Q: The target is pyridoxine/pyridoxamine 5'-phosphate oxidase from Mycobacterium sp.: MKKADNEHLARMRVEYGSVEKDGSADLDVDWLADGWVALLRRWLADAEAAGIAEPNAIVLGTVDAGGRPVTRTVLCKSVDDTGITFFTNYGSAKGEDLASTPYASATFPWFALGRQVHVRGPVTKVSAEETADYWSKRPRGSQLGAWASQQSRPIASRAELLDQLAEVTERFADHDTVPVPPDWGGYRITAEVVEFWQGRESRVHNRIRVHDGRIERLQP

The starting minibinder is: GELSDEEKREKLLELLERLQARVEFYDQMDGGVFSEENWEEIAEFVEELRELIEAGDFEEFKELFWVLAVFLEIIMGDPEYFADLEQRAEEILS

Computed backbone of the complex, before any changes:
């Protein structure tokens, strides 16, 4: 396979559907009649039904201490009127970014459906009660793995990993319930802006933004 | 009811394929987190997991699948990334 060059990259494009080609309806403001949470949940269900491998994956954007944008993929774990949530180590790189600049953006990238959802806003840690409730539903192996990741250094081998897992397993062997690690928990992105995007033929894409209770159709 | 061994094999193969697809997705979106040595270890894990499924060694599969999930999560810096797949493995084998 030859390397792409800049002319090839400049010509790459994806063609999207239309009512005439595939019968899919156009996104418009009336799809938001029951609010953004209802539409996002419907679009999540559609992504799952379409066989998208990671429907709840989001590309999470944060700002580092130097003011530079940084992204990575995480899994969205809840959607409700308070926002969207994910769980991680608070001491991770993304956790350090959020400690210095408590604002994030998230994109659900459903390219196979010609859909995207953008959510952005202030970030707060979820309550300790919310973290404990979510933690209690995880299998014990996942709980022990989270403790191993709190202790982890770069792992070059399976042997190093097995030693770390054995230590954590022994540490909690007599515990009926594994405790939540002190530097582990959830973040909530308050949905200050939500934007729904639907790709259409000839780049006349549908874009609807929700901000401060206003629902606006945007130019493509 | 309890799944037959054939049904367990089918569902565990699907689960392993889902993990592989999720790793590939992550690498496409966040490339550069997996070293050449990491990819070699991942390939070895996956081959061993397939052999355990085929042999019907389901408890050994569950343990090794857990080890692989943690290995990946540590490299990625995301201890939650495969938790749902670990849950699914428990459900298949319960």
């Amino acid at each position: 396979m030859k390397k792409a060059d800049n002319e090839h990259l400049a010509r790459m494009r994806v063609e999207y559907g239309s009512v005439e080609k595939d019968g899919s309806a156009d996104l418009d403001v009336d799809w938001l009649a029951d609010g953004w949470v209802a539409l996002l949940r419907r679009w999540l269900a559609d992504a799952e039904a379409a066989g998208i491998a990671e429907p709840n994956a989001i590309v999470l954007g944060t700002v580092d201490a130097g003011g530079r944008p940084v992204t990575r993929t995480v899994l969205c774990k809840s959607v409700d009127d308070t926002g969207i949530t994910f769980f991680t180590n608070y001491g991770s790189a993304k956790g350090e970014d959020l400690a210095s600049t408590p604002y994030a953006s998230a994109t659900f990238p459903w390219f196979a459906l010609g859909r995207q959802v953008h959510v952005r806003g202030p970030v707060t840690k979820v309550s300790a009660e919310e973290t404990a409730d979510y933690w209690s539903k995880r299998p014990r192996g996942s709980q022990l793995g989270a403790w191993a990741s709190q202790q982890s250094r770069p792992i070059a081998s399976r042997a190093e990993l097995l030693d770390q897992l054995a230590e954590v397993t022994e540490r909690f062997a007599d515990h009926d319930t594994v405790p939540v690690p002190p530097d582990w928990g959830g973040y909530r992105i308050t949905a200050e802006v939500v934007e729904f995007w639907q790709g259409r033929e000839s780049r006349v894409h549908n874009r609807i933004r929700v901000h401060d209770g206003r629902i606006e159709r945007l130019q493509p | 009811g309890e799944l037959s061994d054939e049904e367990k094999r089918e569902k565990l193969l699907e689960l392993l394929e889902r993990l592989q697809a999720r790793v590939e997705f992550y690498d496409q979106m966040d490339g550069g987190v997996f070293s050449e040595e990491n990819w070699e270890e991942i390939a070895e894990f996956v081959e061993e997991l397939r052999e355990l499924i085929e042999a019907g060694d389901f408890e050994e599969f569950k343990e090794l699948f857990w080890v692989l999930a943690v290995f990946l999560e540590i490299i990625m810096g995301d201890p939650e990334y495969f938790a749902d797949l670990e849950q699914r493995a428990e459900e298949i084998l319960s």

A: All structures and binding outcomes here are computed predictions, untested by experiment.

Q: What does P79E do to the starting sequence?

A: Predicted binding is essentially unchanged. Pro79, in binder helix 4, rests against target Thr88, Asn89, Ala146 and Trp184, and its backbone hydrogen-bonds to Arg138. Glutamate trades these for hydrogen bonds to Trp184 and the Asn89 backbone, apparently an even exchange. The start remains the parent sequence.

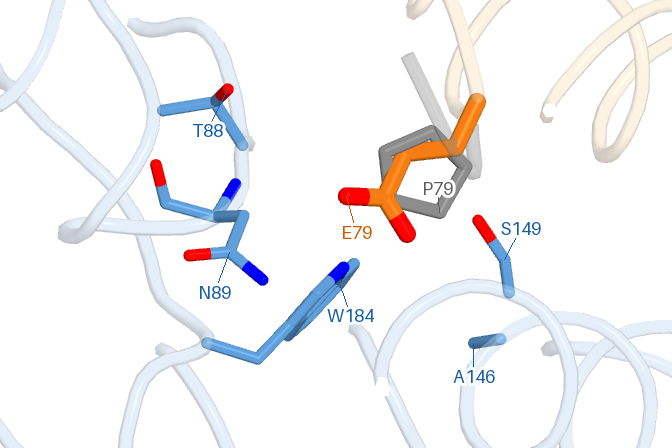
P79E with target Thr88, Asn89 and Trp184, showing the old side chain in gray, the new in orange and target residues in blue. Dashes in these pictures mark polar contacts in a single prediction; the text counts only contacts that most of the models share.

Q: How about D30N+E37A+F45M?

A: This candidate is predicted to be tolerated, but is not kept. In binder helix 1, Asn30 retains aspartate's hydrogen bond to the target Thr73 backbone but loses its other contacts with that residue. In helix 2, Met45 lies against target Arg158 as phenylalanine does, while position 37 has no lasting target contact.

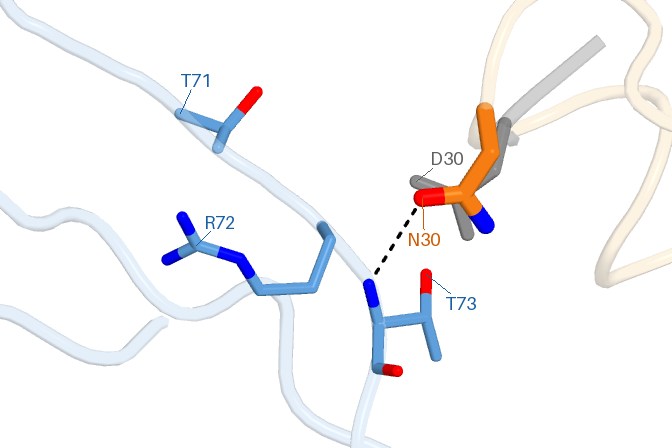
D30N beside target Thr71, Arg72 and Thr73.

Q: And L19I+I42V+R88E?

A: Predicted binding is improved, and this becomes the parent sequence. These positions, in binder helices 1, 2 and 4, make no steady contact with the target before or after, so contacts do not explain the gain. Altered helix packing or overall charge might contribute.

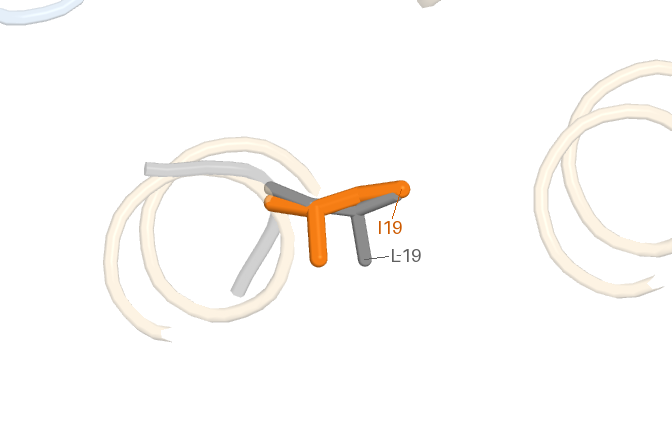
L19I, with no target residue near enough to show.

Q: What happens with F45M+G77E+E86L?

A: Predicted affinity rises, and all three mutations carry forward. In a binder loop, Gly77 only grazes target Lys94, whereas Glu77 meets Ser92, hydrogen-bonds to the Ala93 backbone and bonds through its own backbone to Lys94. In binder helix 4, Leu86 exchanges glutamate's hydrogen bonds with target Ser142 for packing against Gly141. Binder Met45 maintains contact with target Arg158. Anchoring the loop plausibly helps, though no mutation can be credited alone.

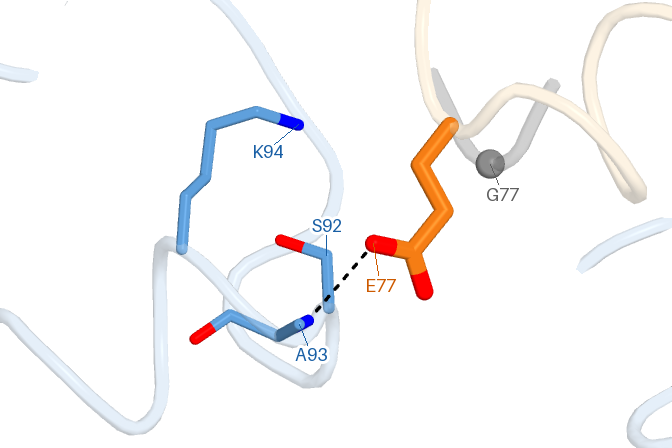
G77E with target Ser92, Ala93 and Lys94.

Q: How does I74S+E77D+E80Q fare?

A: It is expected to hurt, and is dropped. In binder helix 3, the small Ser74 gives up isoleucine's packing against target Ser149 and Ile155. The shorter Asp77 loses the loop's hydrogen bonds. In helix 4, neutral Gln80 bonds to the backbones of target Leu75 and Phe87 but forfeits the Arg138 salt bridge and Tyr134 hydrogen bond. Any of these losses could matter.

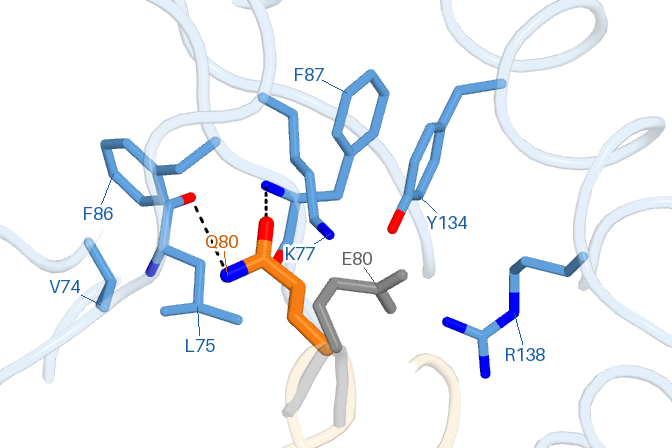
E80Q among target Leu75, Phe87, Tyr134 and Arg138.

Q: What about R50K?

A: Predicted affinity holds about level, so the parent sequence stays. This swap in binder helix 2 preserves the positive charge, and neither side chain steadily engages the target.

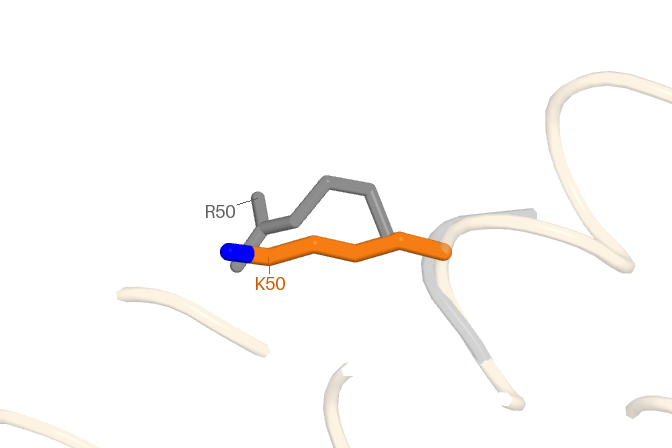
R50K, with no target residue within drawing range.

Q: What comes of R22H+E41D+Y81N?

A: Predicted binding is reduced, and the candidate is set aside. His22, in binder helix 1, loses arginine's salt bridge to target Glu54, and Asn81 in helix 4 hardly reaches that same residue, which tyrosine leans against. In helix 2, Asp41 stays on target Arg158 and adds a hydrogen bond to its backbone. The looser hold around Glu54 may outweigh that addition.

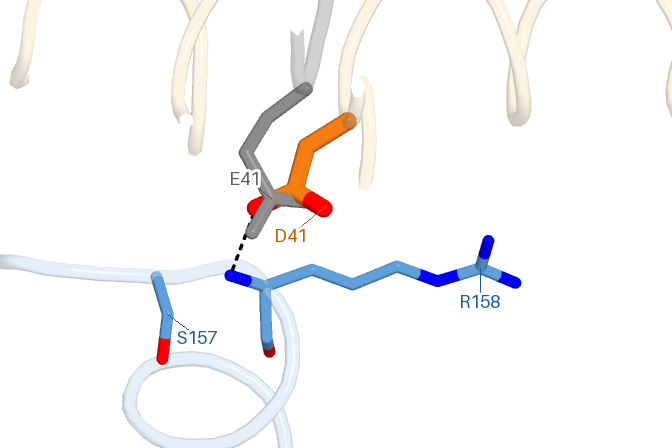
E41D next to target Ser157 and Arg158.

Q: And E77Q+D78L+L86S?

A: The combination is predicted to be tolerated, without replacing the parent sequence. Binder Gln77 lets go of target Ser92, Ala93 and Lys94, and binder Ser86 loses leucine's contact with target Gly141. However, Leu78 in the binder loop settles against target Thr73, which aspartate only brushes. That new packing may offset the losses.

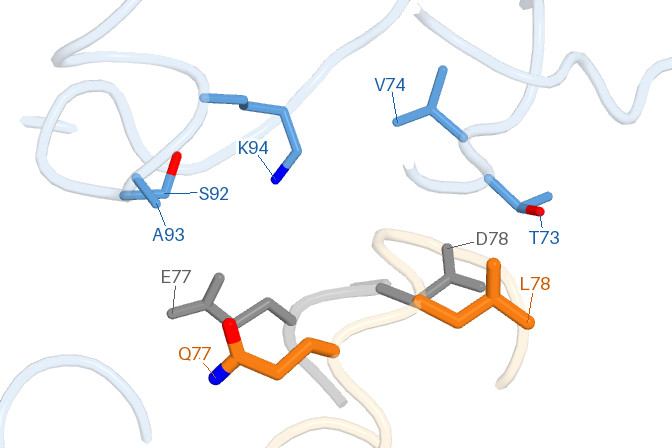
E77Q+D78L with target Thr73, Val74, Ser92 and Lys94.

Q: What is the effect of E41Y+W66V+Y81H?

A: Predicted affinity falls sharply, so none is kept. Trp66, in binder helix 3, spans target Gly141, Leu144 and Leu165 and hydrogen-bonds to the Gly141 backbone. Valine, much smaller and without a side-chain donor, reaches only Leu165. Binder Tyr41 loses target Arg158, and binder His81 moves from target Glu54 to Thr73 and Val74. Removing the tryptophan is a likely contributor, but is not isolated here.

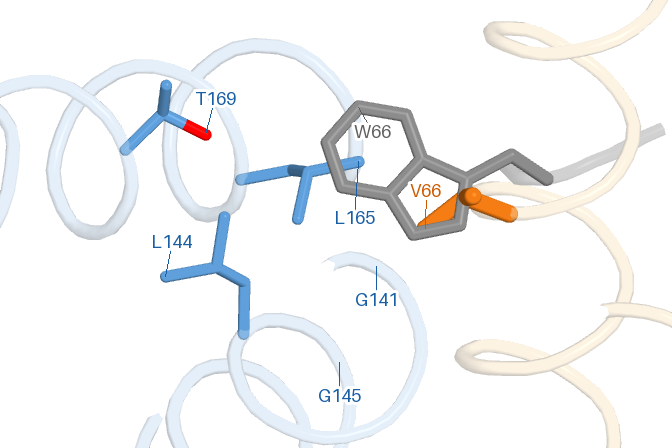
W66V facing target Gly141, Leu144 and Leu165.

Q: How does F71Y compare?

A: It is predicted to be advantageous and joins the parent sequence. In binder helix 3, phenylalanine contacts target Ile155, Arg158 and Leu161, and tyrosine keeps an aromatic ring against the hydrophobic Ile155 and Leu161. Its hydroxyl shows no hydrogen bond to the target, so the contacts leave the gain unexplained. A polar tip may suit a partly exposed site.

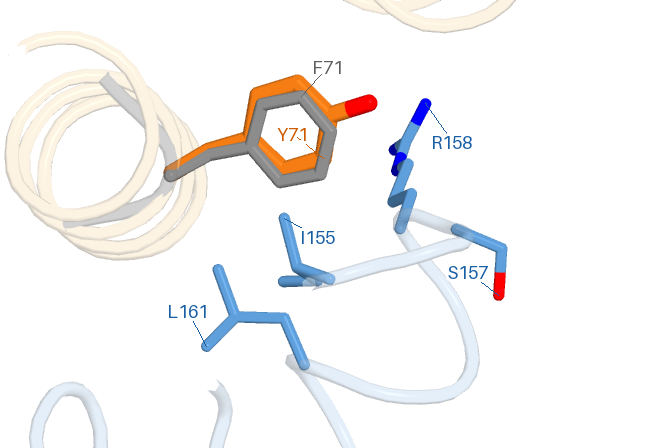
F71Y alongside target Ile155, Arg158 and Leu161.

Q: What does E73L do?

A: It is predicted to destabilize the complex and is discarded. Glu73, in binder helix 3, only skims target Ala146 and Ser149, and leucine finds no real packing either. Elsewhere, binder Glu41 loses target Arg158, and binder Glu77 loses its hydrogen bond to target Lys94. The cost may therefore be indirect, or reflect a hydrophobic side chain left unburied.

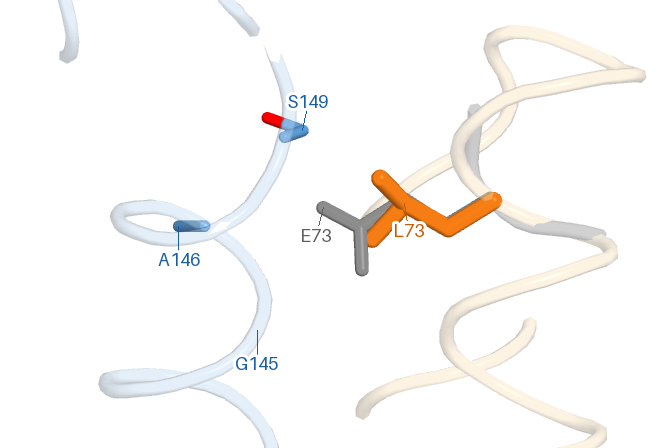
E73L near target Gly145, Ala146 and Ser149.

Q: How about V23A+N38Q+V67I?

A: Predicted binding is reduced, leaving the parent sequence in place. Val67, in binder helix 3, touches target Leu162 and Leu165, but the larger isoleucine keeps only Leu162, suggesting a poorer fit. Gln38 in helix 2 gains a hydrogen bond to the backbone of target Ile155, which asparagine scarcely reaches. Position 23 in helix 1 stays off the interface, though alanine could affect the binder's own packing.

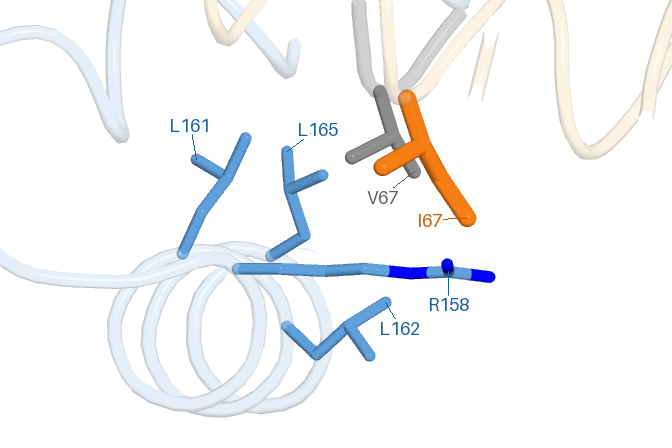
V67I with target Leu161, Leu162 and Leu165.

Q: And W66F?

A: This mutation is predicted to be damaging, so binder Trp66 stays. Phenylalanine still meets target Gly141 and Leu165, but misses Leu144 and cannot donate a hydrogen bond to the Gly141 backbone. Together with the valine candidate, this suggests that the site favors both tryptophan's broad ring and its NH group.

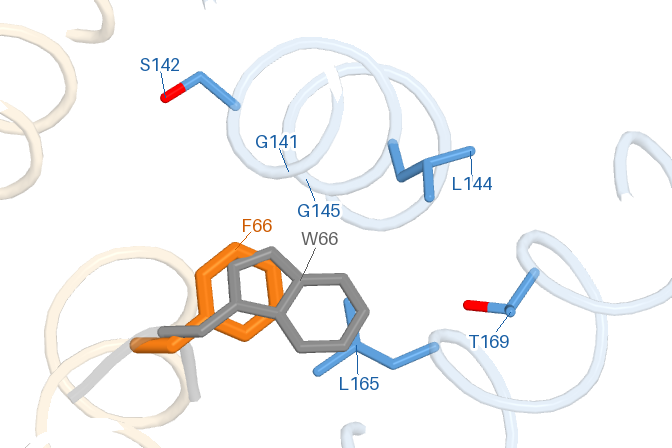
W66F beside target Gly141, Leu144 and Leu165.

Q: What follows from E37A+I53V+E77G?

A: Predicted affinity falls, and the candidate is not adopted. Returning to glycine removes the binder loop's contacts with target Ser92 and Ala93 and its hydrogen bond to Lys94. Binder positions 37 and 53, in helix 2, have no stable target contact either way. That points toward the loop, although effects within the binder cannot be excluded.

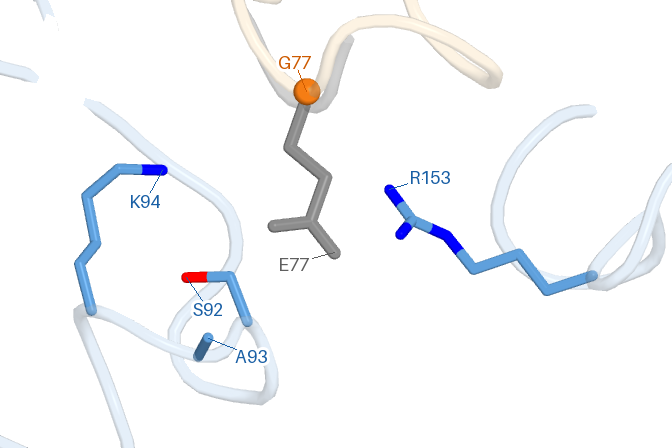
E77G near target Ser92, Ala93 and Lys94.

Q: What about Y71K+I75M+E77D?

A: It is expected to hurt badly and is rejected. Binder Lys71 keeps target Leu161 and hydrogen-bonds to the Ala156 backbone, but loses the ring's contact with Ile155. Binder Ile74 also loses Ile155, while position 75 in helix 3 remains peripheral. Here binder Asp77 preserves glutamate's loop contacts, so replacing an aromatic ring with a charge on a hydrophobic patch seems the likeliest cause.

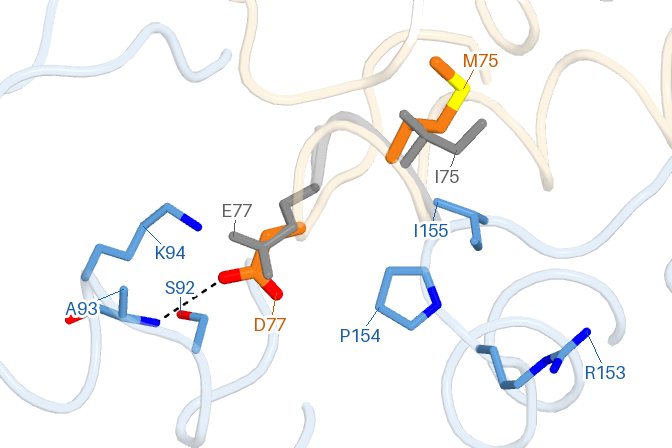
I75M+E77D with target Ser92, Lys94, Pro154 and Ile155.

Q: Which sequence is best overall?

A: The one carrying L19I+I42V+F45M+F71Y+G77E+E86L+R88E. Its predicted binding is greatly improved over the start, with moderate confidence in the modelled interface.

Its sequence is: GELSDEEKREKLLELLERIQARVEFYDQMDGGVFSEENWEEVAEMVEELRELIEAGDFEEFKELFWVLAVYLEIIMEDPEYFADLLQEAEEILS

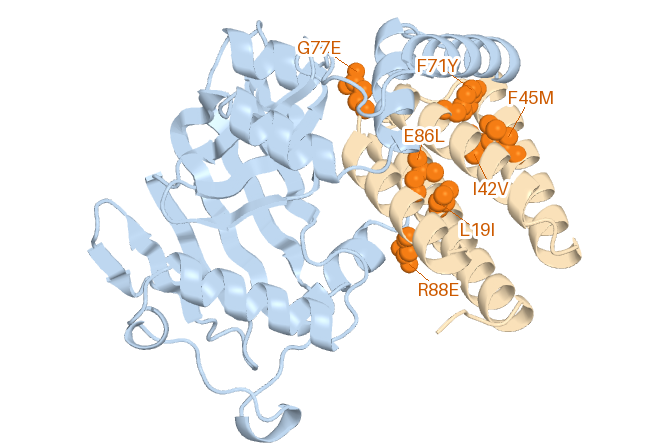
The whole final complex, with the target in pale blue, the binder in pale orange and side chains that differ from the start as orange spheres.

Q: What does this target want from a binder?

A: The predictions favor a hydrophobic face on binder helix 3. Trp66 supplies bulk and a hydrogen bond at target Gly141, while compact Val67 and Val70 fit the patch formed by target Leu161, Leu162 and Leu165. An aromatic residue at binder position 71, preferably tyrosine, joins Ile74 against target Ile155.

Around that face, they favor polar anchors: binder Glu80 with target Tyr134 and Arg138, binder Arg22 with target Glu54, and binder Glu77 with target Ser92 through Lys94. Support for these comes from combined mutations, and one candidate loses the Glu77 contacts at no clear predicted cost.

The predictions argue against shrinking binder Trp66 or putting leucine at position 73. Less certainly, they disfavor lysine at 71, serine at 74 and extra bulk at 67. New hydrogen bonds alone are a poor guide, since several candidates gain them while predicted affinity falls.